Antibody variants against the transcriptional regulator Ros

The target was Ros, a zinc-finger transcriptional regulatory protein from Hyphomicrobiales. The starting antibody Fv was modelled against a helix rich in arginine and histidine, together with the neighbouring strand and loops.

Target sequence: MSSLGFSAVEVSSEPPKPFVTIKKSLADDHITCLFCGKAYKSLRRHIGAHHGQTPEDYRALWKLPDDYPMVAKEYSKKRSEIAIASGLGT

Starting design: VH: QVQLVQSGAEVKKPGASVKVSCKASGYILPYDTSHWVRQAPGQGLEWMGWILINSGETNYTQMFQGRVTMTRDTSISTAYMEVSRLRSDDTAVYYCARYYFSIATGEIKAVWGKGTTVTVSS VL: QSALTQPPSASGSPGQSVTISCTGTSSDVGDFDFVSWYQQHPGKAPKLMIYEVTSRASGVPDRFSGSKSGNTASLTVSGLQAEDEADYYCSSFGENDVLVFGGGTKLTVL

The predicted pose of the binder on its target:
């Protein structure tokens, strides 16, 4: 029974270095992931799927404000909800 | 190289529960996500939910809310998926999958178990 | 639940190219880049081929490529080989952090 990758690395109290500065991570049409440096319209979908992180985990790890966005401004929940409602052939 | 070893095939009666295990071996980074996907005979893939390995947080598809429980034991690198109140239409192959980002290659890596056949028959 | 729509079958001759479509909503496909493609041979687990619309998974030959236009993502397999005969599934990781699969496409190499 192996626990190799389990024990060694993970629970460091020191965060990894971010790929960009926190201010530079935000743009109108994307958010740059501080783990990997790639740009996403929905950071929430990416960090859950690929980095095993809730929004709360991510904000705590990188010491971000409580209101640090998880979706780029142009693709906010309200914009998505409006698009869904307009296209909802319900 | 990471490998996922799933528990063996199960035969269950309607109303019973089944718990499938998925043990990871090899090197695994602490930030990964365990997905569970099932496939009924002759049918397509159906996502059931995920568990974040580090925090234990889960997200289930609405069809499985109240019937599925996903857990993990990080001390033995094992994820679990339990379905309760089994019905005959729960007969399927159940897969676990781990998704993670490789810093070394800059790529998303996905590793799948070989599947666990669960047969529910009266 | 929103479904991703794939053709049930596709075919091509060795050496040709085939494109498999995956149509969804703006939330699942058009506005975001979380479409993946999986190959599944009979009796085997799925294998990730393409993620984030265009990125090839490790070890996947470059004759497999992904793209999208509007609300339709596409997998193109060029230089078809017999071993490419399999079922192909698209997936998207959409709103509420729910993953959805397409119905699958059986690719036959003639």
């Amino acid at each position: 029974m192996s626990s190799l990758g389990f024990s060694a690395v993970e629970v460091s109290s020191e965060p990894p270095k971010p790929f960009v500065t926190i201010k530079k991570s935000l743009a109108d049409d994307h958010i740059t992931c501080l783990f990997c440096g790639k740009a996403y319209k929905s950071l929430r979908r990416h960090i859950g799927a690929h980095h095993g992180q809730t929004p709360e985990d991510y904000r705590a790890l990188w010491k971000l404000p409580d209101d640090y966005p998880m979706v780029a401004k142009e693709y906010s929940k309200k914009r998505s909800e409006i698009a869904i409602a307009s296209g909802l052939g319900t | 190289q990471v490998q996922l070893v799933q528990s063996g095939a199960e035969v269950k009666k309607p109303g019973a529960s089944v718990k499938v295990s998925c043990k990871a071996s090899g090197y695994i980074l602490p930030y990964d996500t365990s997905h569970w996907v099932r496939q009924a005979p002759g049918q397509g893939l159906e996502w059931m939910g995920w568990i974040l390995i580090n925090s234990g947080e889960t997200n289930y598809t609405q069809m499985f809310q109240g019937r599925v429980t996903m857990t993990r034991d990080t001390s033995i690198s094992t994820a679990y998926m339990e379905v309760s109140r089994l019905r005959s239409d729960d007969t399927a192959v159940y897969y676990c999958a781990r998704y993670y980002f490789s810093i070394a290659t800059g790529e998303i890596k996905a590793v799948w178990g070989k599947g666990t056949t669960v047969t529910v028959s009266s | 639940q929103s479904a991703l729509t794939q053709p049930p079958s596709a075919s091509g001759s060795p050496g040709q190219s085939v494109t498999i479509s995956c149509t969804g909503t703006s939330s699942d496909v058009g506005d975001f880049d979380f479409v993946s493609w999986y190959q599944q041979h009979p009796g085997k687990a799925p294998k990730l081929m393409i993620y984030e619309v265009t990125s090839r998974a490790s070890g996947v030959p470059d004759r497999f490529s992904g793209s999208k236009s509007g609300n339709t993502a596409s997998l193109t397999v060029s230089g078809l080989q017999a071993e490419d005969e399999a079922d192909y599934y698209c997936s998207s990781f959409g709103e509420n952090d729910v993953l959805v699969f397409g119905g699958g496409t059986k690719l036959t190499v003639l």

HC and LC mark the antibody's heavy and light chains, each numbered sequentially, and the residues they contact belong to Ros. All structures and outcomes were computed, and none was measured. Each variant was built on and compared with the incumbent, the best design up to that point.

The first variant was HC Y31→V/Y100→F. Both tyrosines had grazed Ros H50, and Y31 also brushed H51 and Q53. It ranked lower than the starting design. No reliable pose emerged, and such light contacts did not explain the loss.

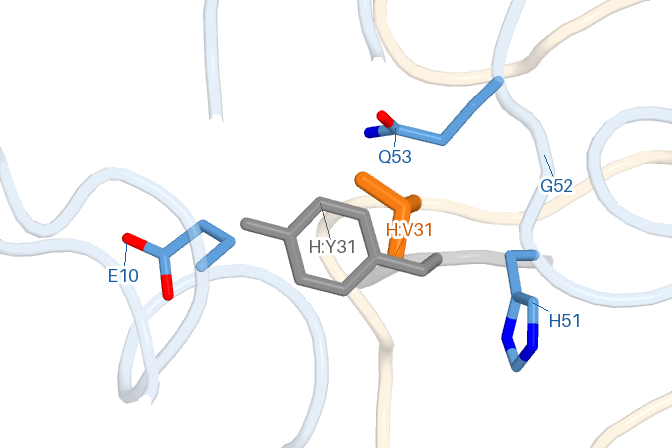
HC Y31→V laid onto the earlier pose near Ros E10, H51, G52 and Q53, with the old side chain gray, the new one orange and target residues blue. The close-ups each come from a single predicted structure, whose polar contacts are dashed; a bond that most other predictions lack is treated as absent in the text.

In HC E57→S/LC F93→Y, the glutamate had rested against Ros T54, while the phenylalanine lay against R45 and A49 and hydrogen-bonded to R45 through its backbone. The modelled interaction got stronger, and this became the incumbent. LC Y93 kept those contacts and added G48, whereas HC S57 had no consistent partner. Wider coverage of the helix or removal of the acid could have helped.

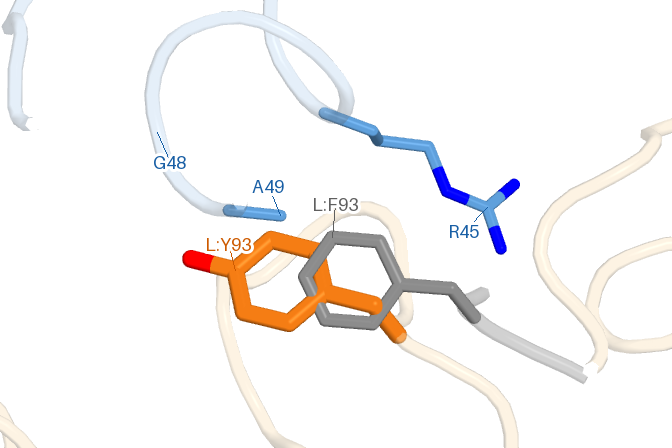
LC F93→Y with Ros R45, G48 and A49.

HC N54→P/LC D97→E replaced an asparagine at the edge of Ros Q53 and an aspartate salt-bridged to R44. The ranking hardly moved, so the incumbent stayed. The proline remained peripheral and the glutamate kept the bridge, suggesting that either acid could reach the arginine.

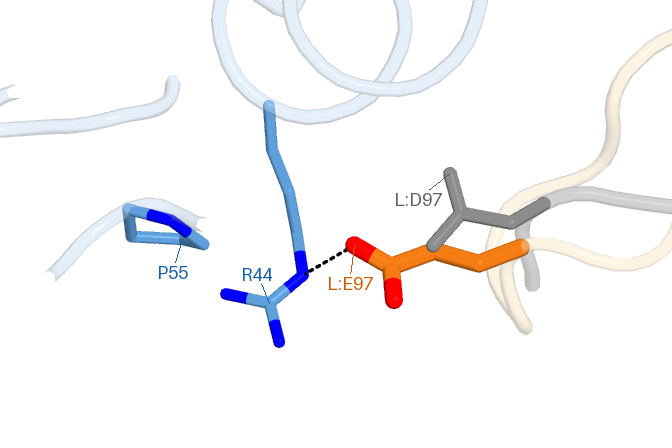
LC D97→E with Ros R44 and P55.

Next came HC F101→W/LC E52→I. The phenylalanine had sat against Ros C36 and H51, and the glutamate had hydrogen-bonded to Y40. The pair was predicted to destabilize the complex greatly, and it could not be placed with confidence. Tryptophan may have been too bulky, and isoleucine cannot make the side-chain hydrogen bond, but the two effects were not separated.

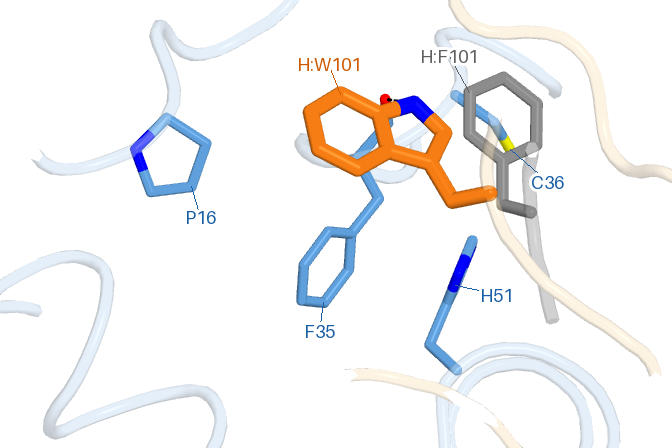
HC F101→W with Ros P16, F35, C36 and H51.

HC Y27→I/LC Y93→F changed a tyrosine lying along Ros A8, E10 and V11 and the tyrosine covering R45, G48 and A49. This was predicted to be harmless, though not enough to replace the incumbent. HC I27 met Ros F6 instead, and LC F93 gave up G48, which HC W50 picked up. Neither hydroxyl appeared essential.

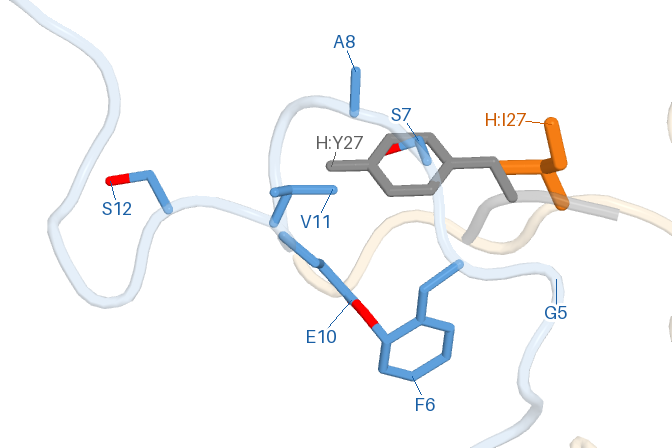
HC Y27→I with Ros G5, F6, S7, A8, E10, V11 and S12.

HC F101→M/LC D31→G removed the ring against Ros C36 and H51 and an aspartate that just reached K41. The variant ranked far lower and had no dependable pose. With both tryptophan and methionine now in unfavourable variants, phenylalanine's shape seemed to suit this spot, although each had come with a second mutation.

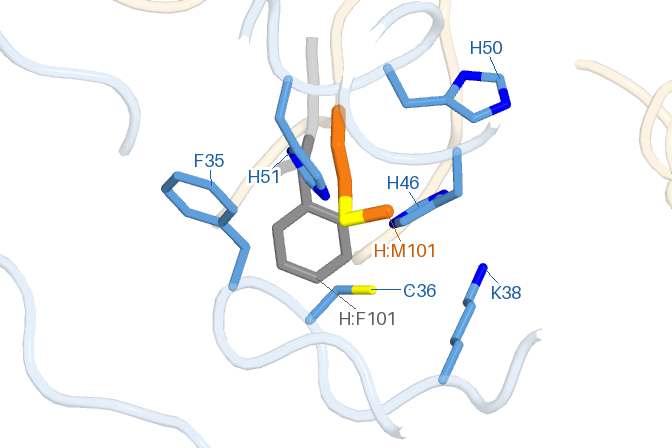
HC F101→M with Ros F35, C36, K38, H46, H50 and H51.

Before HC G26→S/T33→V, the glycine had skimmed Ros S7 and A8, and the threonine had hydrogen-bonded to the backbone of G48 and G52. The modelled interaction got weaker, leaving the pose uncertain. Valine has threonine's shape without its hydroxyl, so lost hydrogen bonding was a plausible cause, though replacing glycine could also have strained the loop.

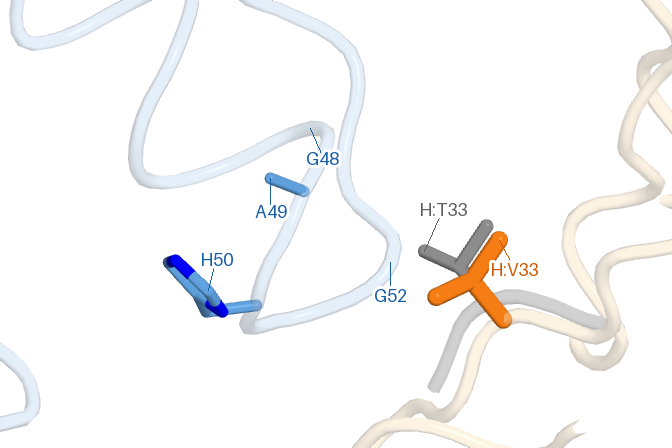
HC T33→V with Ros G48, A49, H50 and G52.

LC Y93→F/G94→A altered the tyrosine on the Ros helix and the adjacent glycine, which was in slight contact with R45. It ranked level with the incumbent and was set aside. LC F93 retained the backbone hydrogen bond to R45 and A94 stayed marginal, so there seemed to be room for a methyl group but little to gain.

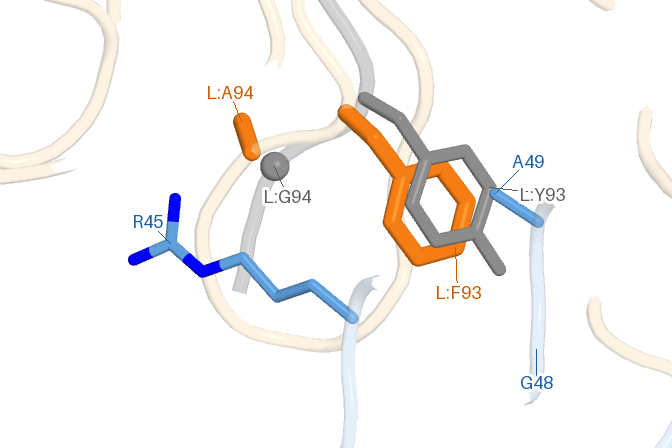
LC Y93→F/G94→A with Ros R45, G48 and A49.

In HC Y31→H/LC D33→S, the tyrosine had leaned on Ros F35 and the aspartate had grazed K41. The mutations were together predicted to be harmful, and no convincing pose was found. Histidine, like the earlier valine, may have offered too little aromatic surface, though losing an acid near a lysine could also have mattered.

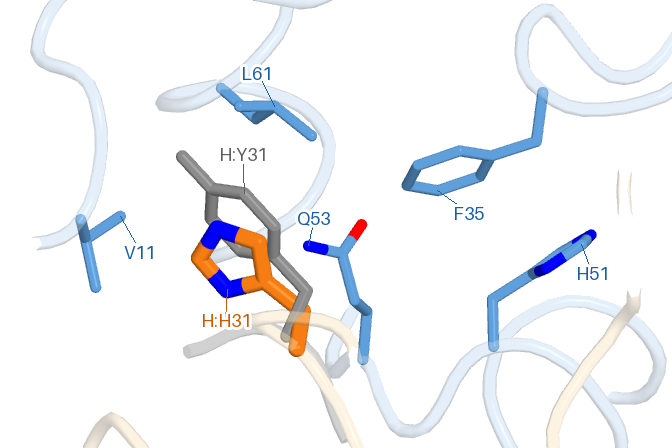
HC Y31→H with Ros V11, F35, H51, Q53 and L61.

HC S57→R/LC Y93→F exchanged a serine with no regular partner and, again, the tyrosine over Ros R45, G48 and A49. This variant ranked lower, with an unresolved pose. Because LC F93 had been tolerated in other pairings, suspicion fell on the arginine, perhaps for its bulk.

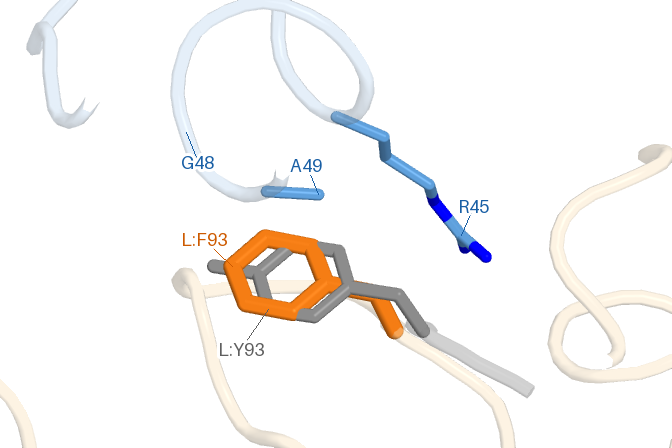
LC Y93→F with Ros R45, G48 and A49.

HC L29→Y/Y99→Q involved two marginal residues, the leucine near Ros V11 and the tyrosine near A49 and H50. It was predicted to stabilize the complex and became the incumbent. HC Q99 hydrogen-bonded to Ros H50, and HC F101 gained a backbone-to-backbone hydrogen bond with the same histidine, while HC Y29 only brushed H51. A slimmer, polar side chain probably suited H50, though its effect was not isolated.

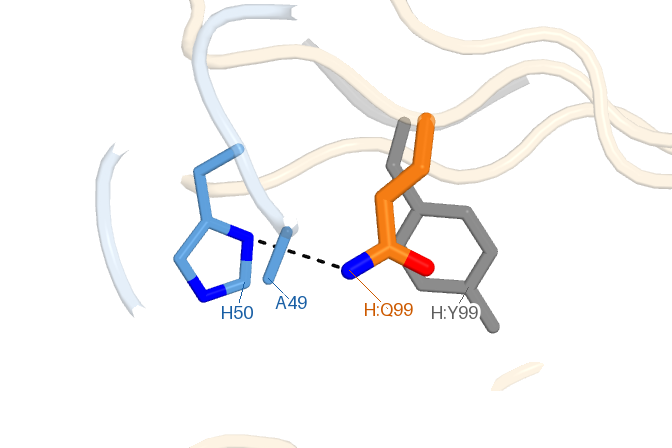
HC Y99→Q with Ros A49 and H50.

LC S27→A/Y93→W changed two residues whose backbones hydrogen-bonded to Ros R45, the serine also doing so through its side chain. The modelled interaction was essentially unchanged, and the incumbent stood. Both backbone bonds survived, and LC W93 covered R45, G48 and A49 as tyrosine had. The serine hydroxyl looked dispensable.

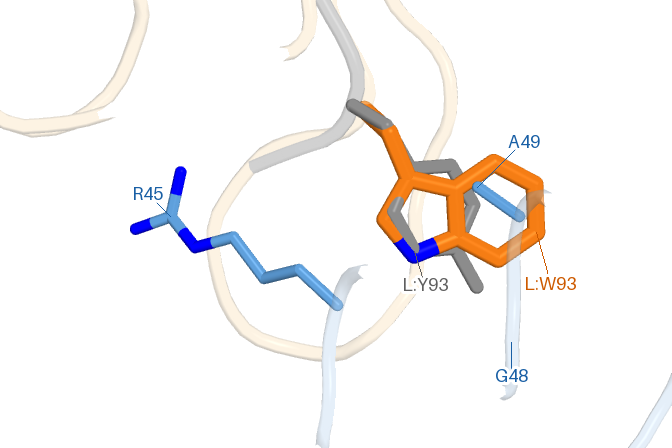
LC Y93→W with Ros R45, G48 and A49.

In HC L52→F/I103→R, the leucine had lain across Ros G52, Q53 and T54, while the isoleucine had no lasting contact. The variant ranked far higher and took over as incumbent. HC F52 met Ros Q53 and D57, and HC R103 lay against P16 and F19 while hydrogen-bonding to the backbone of K17, L34 and F35. The pose shifted: HC T33 traded Ros G48 for H51, and the recently gained hydrogen bonds to H50 disappeared. Arginine's reach and ability to donate to backbone carbonyls offered a likely explanation, but the phenylalanine and the shift may have shared the credit.

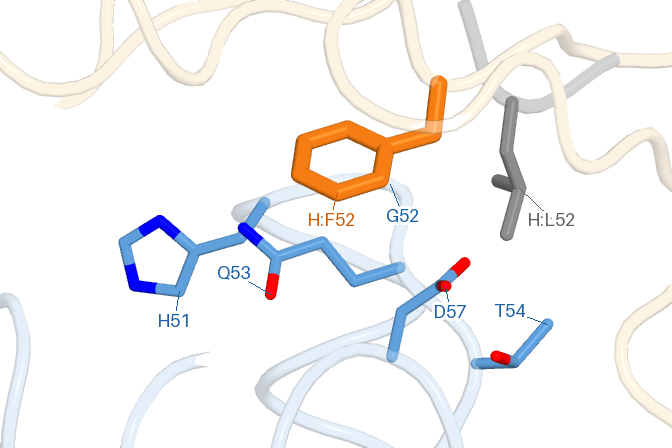
HC L52→F with Ros H51, G52, Q53, T54 and D57.

HC F52→H/S57→T replaced the ring against Ros Q53 and D57 and the serine, which now hydrogen-bonded to D57. The pair was predicted to be harmful. Both new residues made only glancing contact, and HC W50 lost Ros G52. The smaller, more polar ring and the branched threonine apparently fitted this surface less closely.

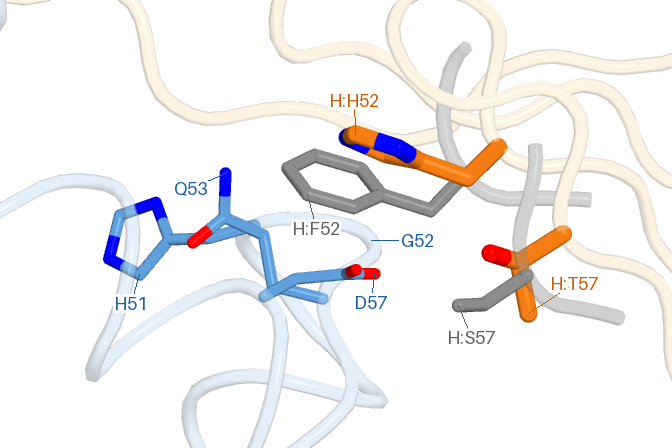
HC F52→H/S57→T with Ros H51, G52, Q53 and D57.

HC S57→E/LC Y93→F restored two starting residues, in place of the serine bonded to Ros D57 and the tyrosine over G48 and A49. The modelled interaction weakened. HC E57 rested on Ros T54 without the bond to D57, and LC F93 again lacked G48. Glutamate may have been repelled by the nearby aspartate. Together with the arginine and threonine variants, this pointed to a preference for a small side chain at HC 57.

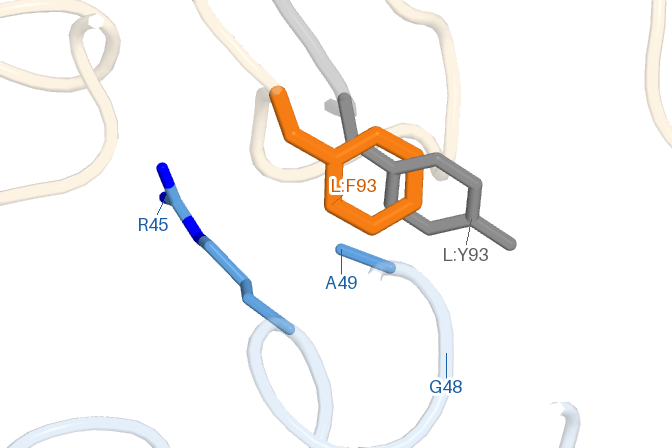
LC Y93→F with Ros R45, G48 and A49.

LC G94→Y/D97→N changed the glycine at the fringe of Ros R45 and the aspartate paired with R44. It ranked far lower. LC N97 still touched R44 but formed no salt bridge, Y94 found no stable partner, and several heavy-chain contacts rearranged. The missing charge was a likely cost, given that glutamate had been tolerated, although a large ring in place of glycine may also have disturbed the loop.

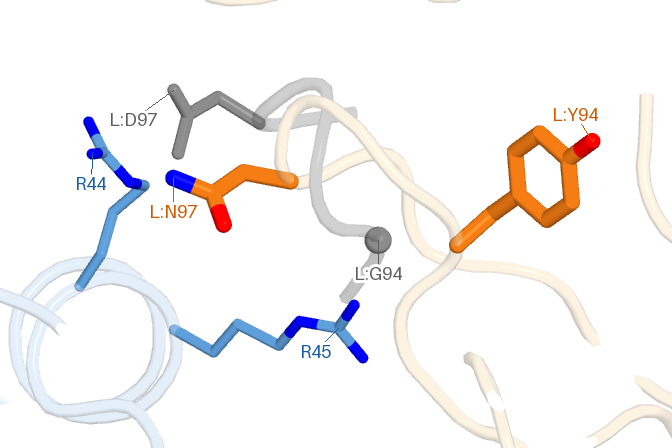
LC G94→Y/D97→N with Ros R44 and R45.

The best design overall carried HC L29→Y/L52→F/E57→S/Y99→Q/I103→R and LC F93→Y. It ranked far higher than the start, with moderate confidence in its predicted interface.

Final design: VH: QVQLVQSGAEVKKPGASVKVSCKASGYIYPYDTSHWVRQAPGQGLEWMGWIFINSGSTNYTQMFQGRVTMTRDTSISTAYMEVSRLRSDDTAVYYCARQYFSRATGEIKAVWGKGTTVTVSS VL: QSALTQPPSASGSPGQSVTISCTGTSSDVGDFDFVSWYQQHPGKAPKLMIYEVTSRASGVPDRFSGSKSGNTASLTVSGLQAEDEADYYCSSYGENDVLVFGGGTKLTVL

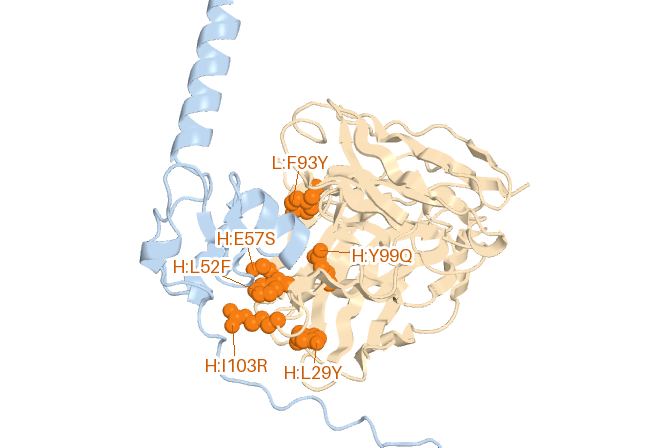
The whole final complex, with Ros pale blue, the antibody pale orange and the side chains that differ from the start as orange spheres.

Although mutations were only tried in pairs, the predictions favoured a recognizable pattern. The light chain met the basic face of Ros with acids (LC D97 at R44, E52 at K38 and Y40, E95 at R79) and aromatics (LC F32, F34 and Y93 around R45), and other aromatic rings were tolerated at LC 93. On the heavy chain they favoured tyrosine at 31 against Ros F35, phenylalanine at 101 against C36 and H51, and phenylalanine at 52 with a small serine at 57 beside D57. Hydrogen bonds to the Ros backbone came from HC T33, Q99 and the long R103. The changes to avoid, on these predictions, were neutralizing LC D97 or E52, shrinking HC Y31 or F52, replacing HC F101, removing the HC T33 hydroxyl, and adding bulk or charge at HC 57.